Client: The target is an AFG1/ZapE family ATPase from Fastidiosibacteraceae, possibly just one domain: MQVSKILENIRSNSESKATELCEKHNIEFRFKCQKCVEEHKAHELHEAKLEKRIKDSGLAKRQLQANFENFNSSQAPEQYEACKNFADNWEQVFTHGQSMLMIGGVGAGKTHLASSIANQVMAKHYAHVKYTTFMMLTFAMRDAQNLNQSLIGAMNQFTRSELLVIDEIGVKGSTEYEFNLLNGILDARYSELLPTILITNANWNQLVSMIGYRAISRFTEAGKSLKFDNEDYRKILAGGAA

The starting design is a 71-residue minibinder: MTIKIRKLAIYPGDPYWDDDDYPAYLVRYYDDNGEIVYKRFVYSNESLEEFIEIARYEFPGAEIVFSEDPQ

Modelled complex:
Amino acid sequence: MQVSKILENIRSNSESKATELCEKHNIEFRFKCQKCVEEHKAHELHEAKLEKRIKDSGLAKRQLQANFENFNSSQAPEQYEACKNFADNWEQVFTHGQSMLMIGGVGAGKTHLASSIANQVMAKHYAHVKYTTFMMLTFAMRDAQNLNQSLIGAMNQFTRSELLVIDEIGVKGSTEYEFNLLNGILDARYSELLPTILITNANWNQLVSMIGYRAISRFTEAGKSLKFDNEDYRKILAGGAA
Amino acid sequence: MTIKIRKLAIYPGDPYWDDDDYPAYLVRYYDDNGEIVYKRFVYSNESLEEFIEIARYEFPGAEIVFSEDPQ
């Protein structure tokens, strides 16, 4: 056994090593500045928590790149400001259960702005965010039934996140049963005052026909309905057909 | 204007089946007028006992109650 030789090497290195000065903390050290070690540990704990929030969120890699700085705010300035204020006031938004409905055509920036909100609240508040498309939500419920799992348990991943984002509501082929699942989730979140962002290319009348006036009126009572300019843009391109 | 917390209401929730870091409790903070002024989750990997102990120091005299359903 070479234990005594190992100990001699440790003592020789420790005793012969001159002190160094940590430029950041102005502390002399022989192996590591203790303040730097403490700051690194604190940073790693925050990084691990954020990493878990991101992994659990369901945001795609391209959505994780979305932020308010890389959105062209001149395209949708009022919508940008509303979304920025929502994210910037997250504690009040969460406390009072403020929600948001984004209506408009494809390419209007709805998903980008919702992803920007999600990324900001995860980064600044470590918020528990769930992002899903309506189709993926229905697949998750169907998978739970097929695996004989609790349907209520499966719904809880959507009913109790701090922020829920449901994208692409109103995609062709959805059934009445699937909209009843959505309404169940929305009802549970409303009763607990939990923020929900709904994103759709459908217009108001189509939404009412799909999920009912009661569910949608909650967004108009909160004053959080954002119309994106795609309807006006498509009308302008079609030679003023509307 | 100073907000005085008068009550914390703690609501237990059902567990996630596929997450060991789930929102085990919803906590609503109420002021003197009975208005909600703050809200948070207590996650299953946090200690409810430590949460309550800290809340008693932060809000002396506030009532801490458990409720089965959110209101």
């Amino acid at each position: 056994m070479q234990v005594s030789k190992i100990l001699e090497n440790i003592r020789s290195n420790s005793e012969s090593k001159a002190t160094e000065l940590c430029e950041k903390h102005n502390i002399e050290f022989r192996f590591k500045c203790q303040k730097c070690v403490e700051e690194h540990k604190a940073h790693e704990l925050h990084e691990a928590k954020l990493e878990k929030r991101i992994k659990d969120s369901g945001l795609a890699k391209r959505q994780l790149q979305a932020n308010f700085e890389n959105f062209n705010s001149s395209q949708a300035p009022e919508q940008y400001e509303a979304c920025k204020n929502f994210a910037d006031n997250w504690e009040q938004v969460f406390t009072h259960g403020q929600s948001m409905l984004m209506i408009g055509g494809v390419g209007a920036g709805k998903t980008h702005l919702a992803s920007s909100i999600a990324n900001q609240v995860m980064a600044k508040h470590y918020a528990h965010v769930k992002y899903t498309t309506f189709m993926m939500l229905t697949f998750a419920m169907r998978d739970a039934q097929n695996l004989n799992q609790s349907l209520i348990g499966a719904m809880n991943q959507f009913t109790r996140s701090e922020l829920l984002v449901i994208d692409e509501i109103g995609v062709k082929g959805s059934t009445e049963y699937e909209f009843n699942l959505l309404n169940g989730i929305l009802d549970a979140r409303y009763s607990e005052l939990l923020p929900t962002i709904l994103i759709t290319n459908a217009n108001w009348n189509q939404l009412v026909s799909m999920i009912g006036y009661r569910a949608i009126s909650r967004f108009t009572e909160a004053g959080k309905s954002l119309k994106f300019d795609n309807e006006d843009y498509r009308k302008i391109l079609a030679g003023g057909a509307a | 204007m100073t907000i005085k917390i008068r009550k914390l209401a703690i609501y237990p929730g059902d567990p996630y089946w596929d997450d060991d870091d789930y929102p085990a409790y919803l906590v609503r903070y109420y002021d003197d007028n009975g208005e909600i002024v703050y809200k948070r989750f207590v996650y299953s990997n946090e200690s409810l006992e430590e949460f309550i102990e800290i809340a008693r120091y932060e809000f002396p005299g506030a009532e801490i109650v458990f409720s089965e359903d959110p209101q």

How does it sit?

Consultant: All structures and binding outcomes here are computed, not measured. The binder's third strand lays K39, F41 and Y43 across a target patch that includes F94, T95, E162 and E192. In a binder loop, Y16 and W17 rest on the target helix around Q157, while D19 and D21 pair with the target's K52 and R53.

Client: What happens with R28K and K39Q together?

Consultant: The pair is expected to give a much weaker binder. In the baseline, our best design so far, R28 only grazes the target's S191, E192 and L193, while K39 hydrogen-bonds to the backbone of F94, E192 and L193. The variant cannot be placed reliably, and this round cannot separate the substitutions.

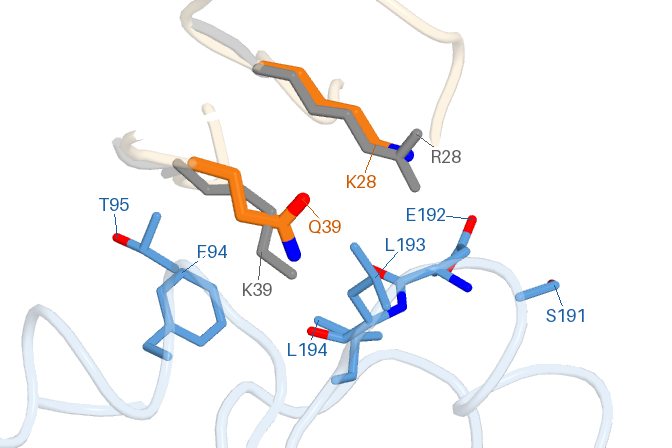
R28K and K39Q overlaid on the baseline pose near target F94, T95 and E192, with old side chains gray, new ones orange and target residues blue. Here and below, any dashes link polar atoms that lie close in one sampled model; only those that persist from model to model count as bonds in the text.

Client: And K39Q alone?

Consultant: A much weaker binder is expected, with no dependable pose. Lysine's charged tip suits backbone carbonyl oxygens, and its stem lies against the target's F94 and T95. Shorter, neutral glutamine may bring a polar group into that space without satisfying it.

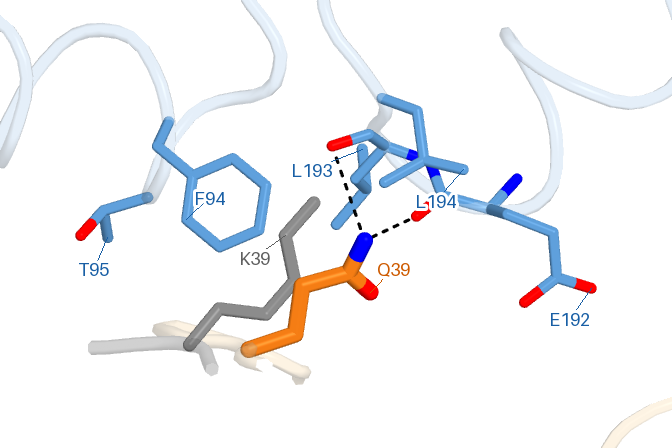
K39Q beside target F94, T95, E192 and L193.

Client: What about L26A with K39Q?

Consultant: Again, expect a much weaker binder. L26, on the second strand, lies against the target's E192, and alanine would offer less surface. The pose is uncertain, but K39Q does that by itself, so alanine's effect is unknown.

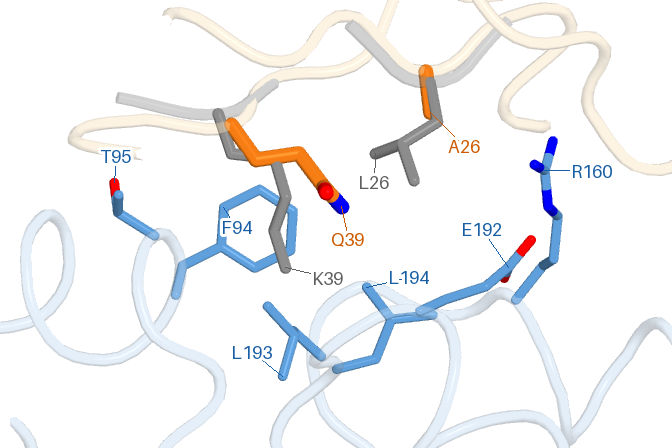
L26A and K39Q overlaid on the baseline pose near target F94, T95 and E192.

Client: How does L26F fare?

Consultant: It is expected to be a weaker binder. No convincing pose emerges, but the rigid ring may be too bulky where leucine meets the target's E192.

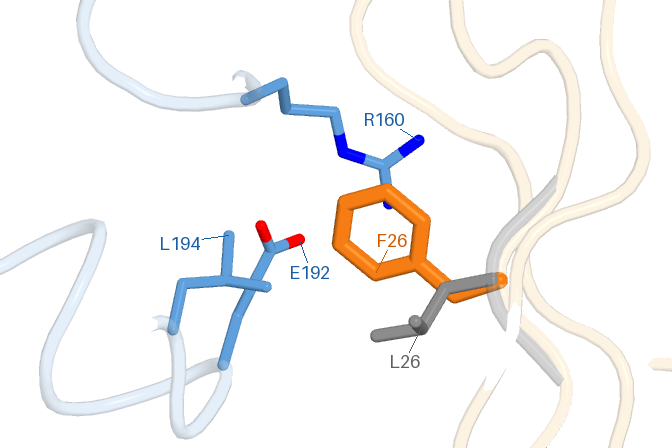
L26F overlaid on the baseline pose near target R160, E192 and L194.

Client: And R28K alone?

Consultant: That predicts a weaker binder, without a settled pose. Lysine keeps the charge but lacks arginine's broad hydrogen-bonding head. That might matter near the target's E192, though R28's faint contacts don't establish it.

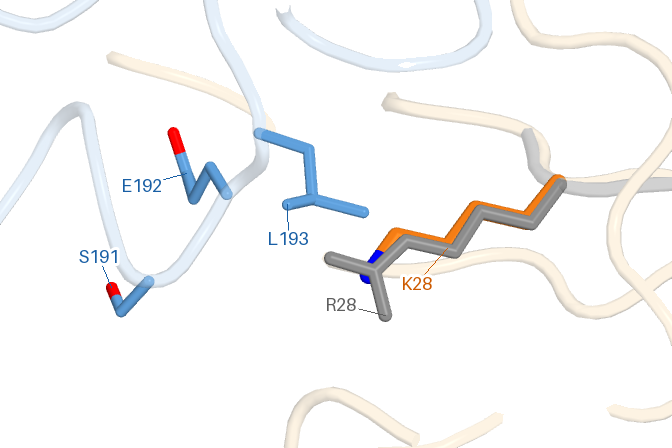
R28K overlaid on the baseline pose near target S191, E192 and L193.

Client: What does Y38F do?

Consultant: The expectation is a weaker binder, again with no reliable placement. Y38, on the third strand, loses its hydroxyl, but it only brushes the target's E91 and T95, so its contacts leave this unexplained.

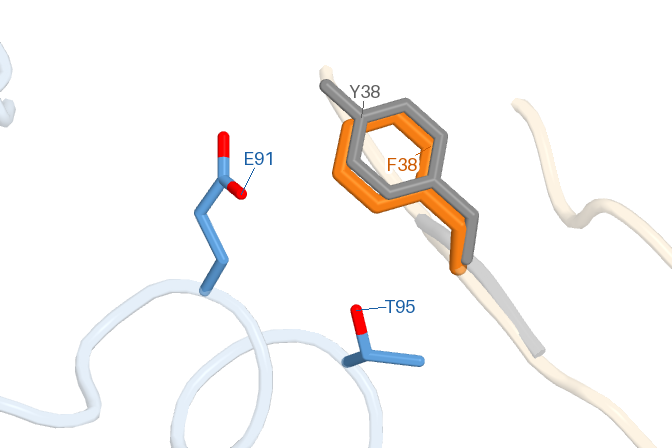
Y38F overlaid on the baseline pose near target E91 and T95.

Client: What about D14E with F41M?

Consultant: This is expected to be a stronger binder, and it becomes the baseline. Loop position 14 skims the target's I152 and N156 before and after. M41 keeps phenylalanine's packing on F94 and E162 but gives up R160 and L194, while the binder's Y11 and P12 gain backbone hydrogen bonds to R160. Flexible methionine may leave R160 room to meet the loop, though neither substitution is isolated.

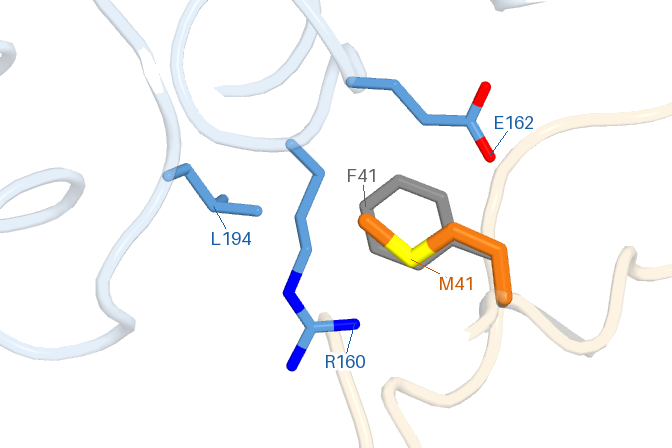
F41M near target R160, E162 and L194, with the old binder overlaid on the new pose.

Client: How does K39Q do on this baseline?

Consultant: It is still expected to be a much weaker binder. K39 holds the same target backbone at F94, E192 and L193, and glutamine again leaves the pose unresolved.

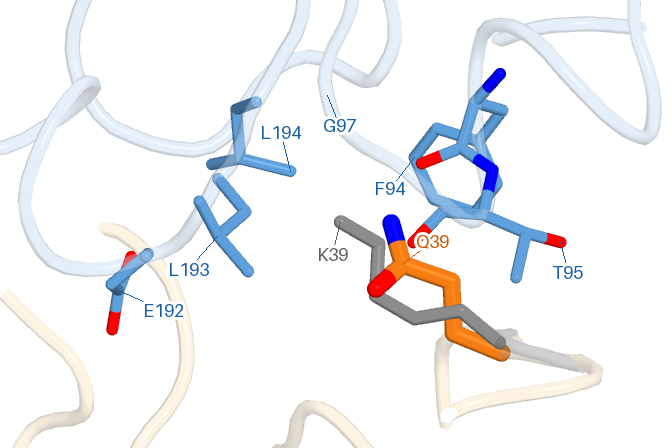
K39Q overlaid on the baseline pose near target F94, T95, E192 and L193.

Client: And Y25Q?

Consultant: Expect a much weaker binder, with no trustworthy pose. Y25 makes only glancing contact with the target's R160, too little to explain this. Its ring may instead support the binder's fold from the second strand.

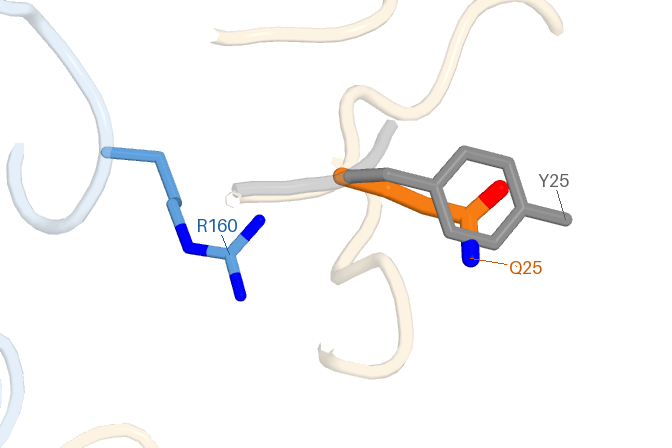
Y25Q overlaid on the baseline pose near target R160.

Client: What comes of I10R?

Consultant: It is expected to be a much stronger binder, and becomes the baseline. Neither residue at this loop position touches the target steadily, but the pose shifts. The binder's R6 gains a salt bridge with the target's E192, L8 packs against R160, and A9 takes over backbone bonding to R160 from Y11 and P12. Y16 leaves N156. The benefit seems indirect, perhaps because an arginine that prefers solvent resettles the loop.

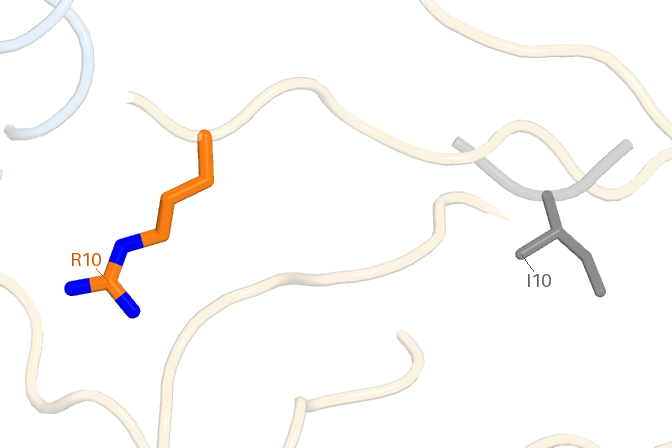
I10R, with the old binder overlaid on the new pose and no target residue close enough to draw.

Client: What about Y16A with P23F?

Consultant: A much weaker binder is expected. In the loop, Y16's packing on the target's Q157 gives way to alanine barely reaching K52. P23 only grazed R160, whereas phenylalanine presses against H128, R160, S161 and E162, and the binder's M41 gains contact with F94. Losing the tyrosine ring or proline's rigidity may outweigh that added contact.

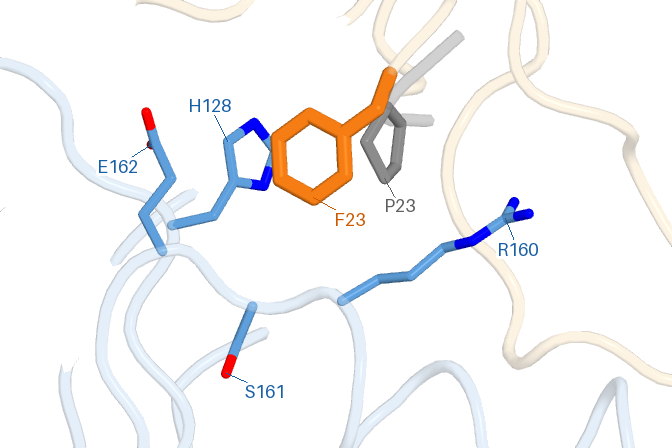
P23F against target H128, R160, S161 and E162.

Client: And A55V?

Consultant: Predicted binding stays about the same, and the baseline stands. Neither side chain at this helix position steadily contacts the target.

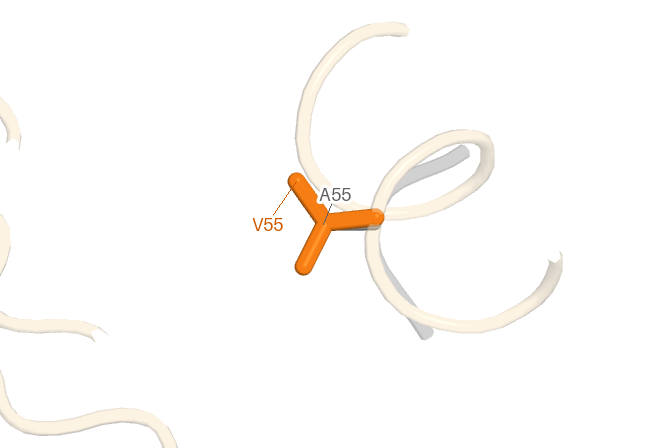
A55V, with no target residue close enough to draw.

Client: How about R6L with P23A?

Consultant: The binder is expected to be about as strong, so neither is kept. On the first strand, leucine trades R6's salt bridge with the target's E192 for a faint touch, and A23 loses proline's slight contact with R160. Both contacts look dispensable.

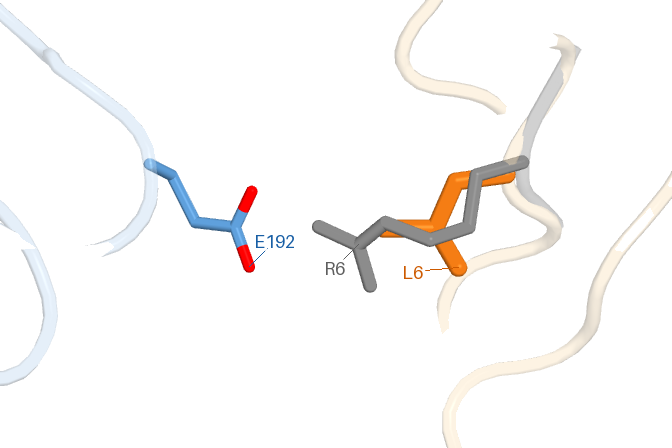
R6L beside target E192.

Client: What about E14L with K39L?

Consultant: That is expected to make a much weaker binder, with no credible pose. In this baseline E14 rests on the target's G153 and N156 and hydrogen-bonds to N156. Leucine side chains can supply neither that bond nor K39's bonds to the target backbone, but either substitution could be responsible.

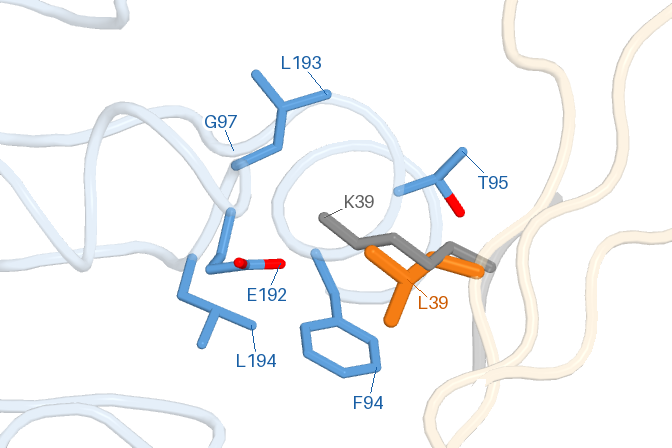
K39L near target F94, T95, E192 and L193.

Client: And K39A?

Consultant: Expected binding is roughly unchanged, so the baseline stays. Alanine loses lysine's side-chain hydrogen bonds, yet still packs on the target's F94 and T95 and keeps its backbone bond to T95. The binder's R28 swaps a salt bridge with E192 for packing on L193. Lysine's bonds therefore seem optional here, and glutamine's trouble may be a poor fit that small alanine avoids.

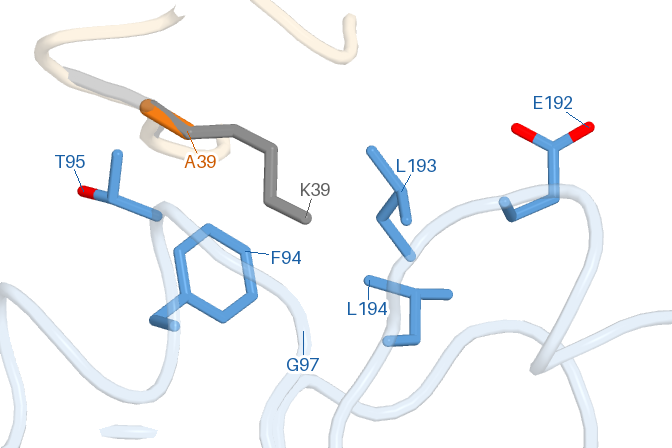
K39A near target F94, T95, E192 and L193.

Client: What do R6Y and Y11V do together?

Consultant: The prediction is neither a stronger nor a weaker binder, and neither is carried forward. Y6 loses the salt bridge with the target's E192, while V11 covers I152 and G153 as tyrosine did. The binder's Q71 gains bonds to the backbone of Y190 and S191, and M41 meets L194, perhaps offsetting the lost K39 bond to E192 and D69 salt bridge with R160.

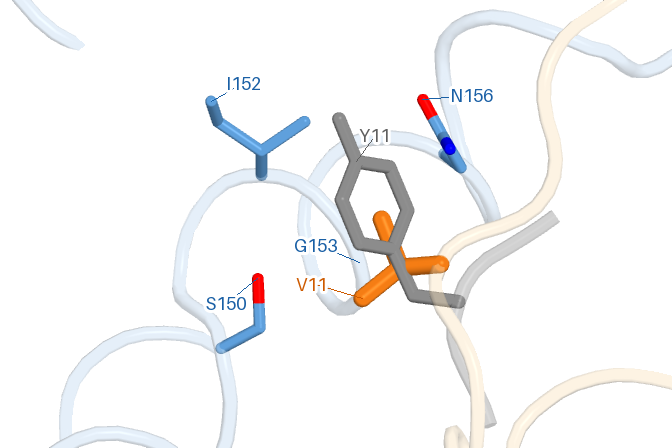
Y11V near target S150, I152, G153 and N156.

Client: And I36M with K39N?

Consultant: They are expected to yield a much weaker binder. Loop position 36 moves from the target's T95 to L193, and M41 exchanges E162 for R160 and L194. N39 still packs on F94 and T95 but loses its hydrogen bonds, including the backbone bond to T95 that alanine kept. That may be the cost, though I36M could contribute.

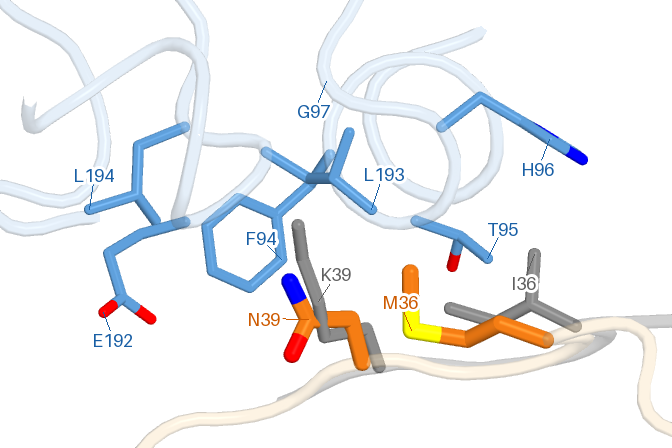
I36M and K39N near target F94, T95, H96 and L193.

Client: Which design is best overall?

Consultant: The one carrying I10R, D14E and F41M, expected to be a much stronger binder than the start, with a confidently modelled interface: MTIKIRKLARYPGEPYWDDDDYPAYLVRYYDDNGEIVYKRMVYSNESLEEFIEIARYEFPGAEIVFSEDPQ

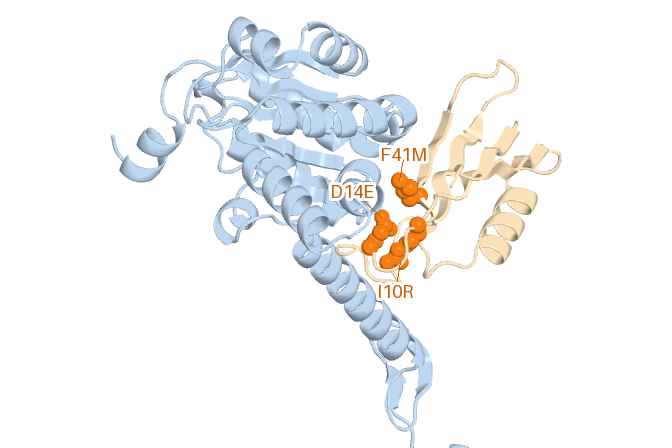
The final complex, with the target pale blue, the binder pale orange and side chains differing from the start as orange spheres.

Client: What does this target want from a binder?

Consultant: The predictions favor a strand lying against the target's F94 and T95, with a backbone bond to T95. Binder position 39 suits lysine, or alanine in the final design, with methionine at 41 and tyrosine at 43 against the target's E162. They also favor arginine at 10, apparently letting L8 and A9 engage the target's R160, and glutamate at 14 bonding to N156, although E14 and M41 only enter as a pair. Aromatic Y16 and W17 cover the target's Q157, and acidic D18 and D21 meet its basic K52/R53 patch.

Positions 6, 11, 23 and 55 tolerate some change. The predictions argue against glutamine at 39, and less certainly leucine or asparagine there, as well as L26F and the pairing of Y16A with P23F. They also favor keeping Y25, R28 and Y38, where substitutions hurt despite slight target contact.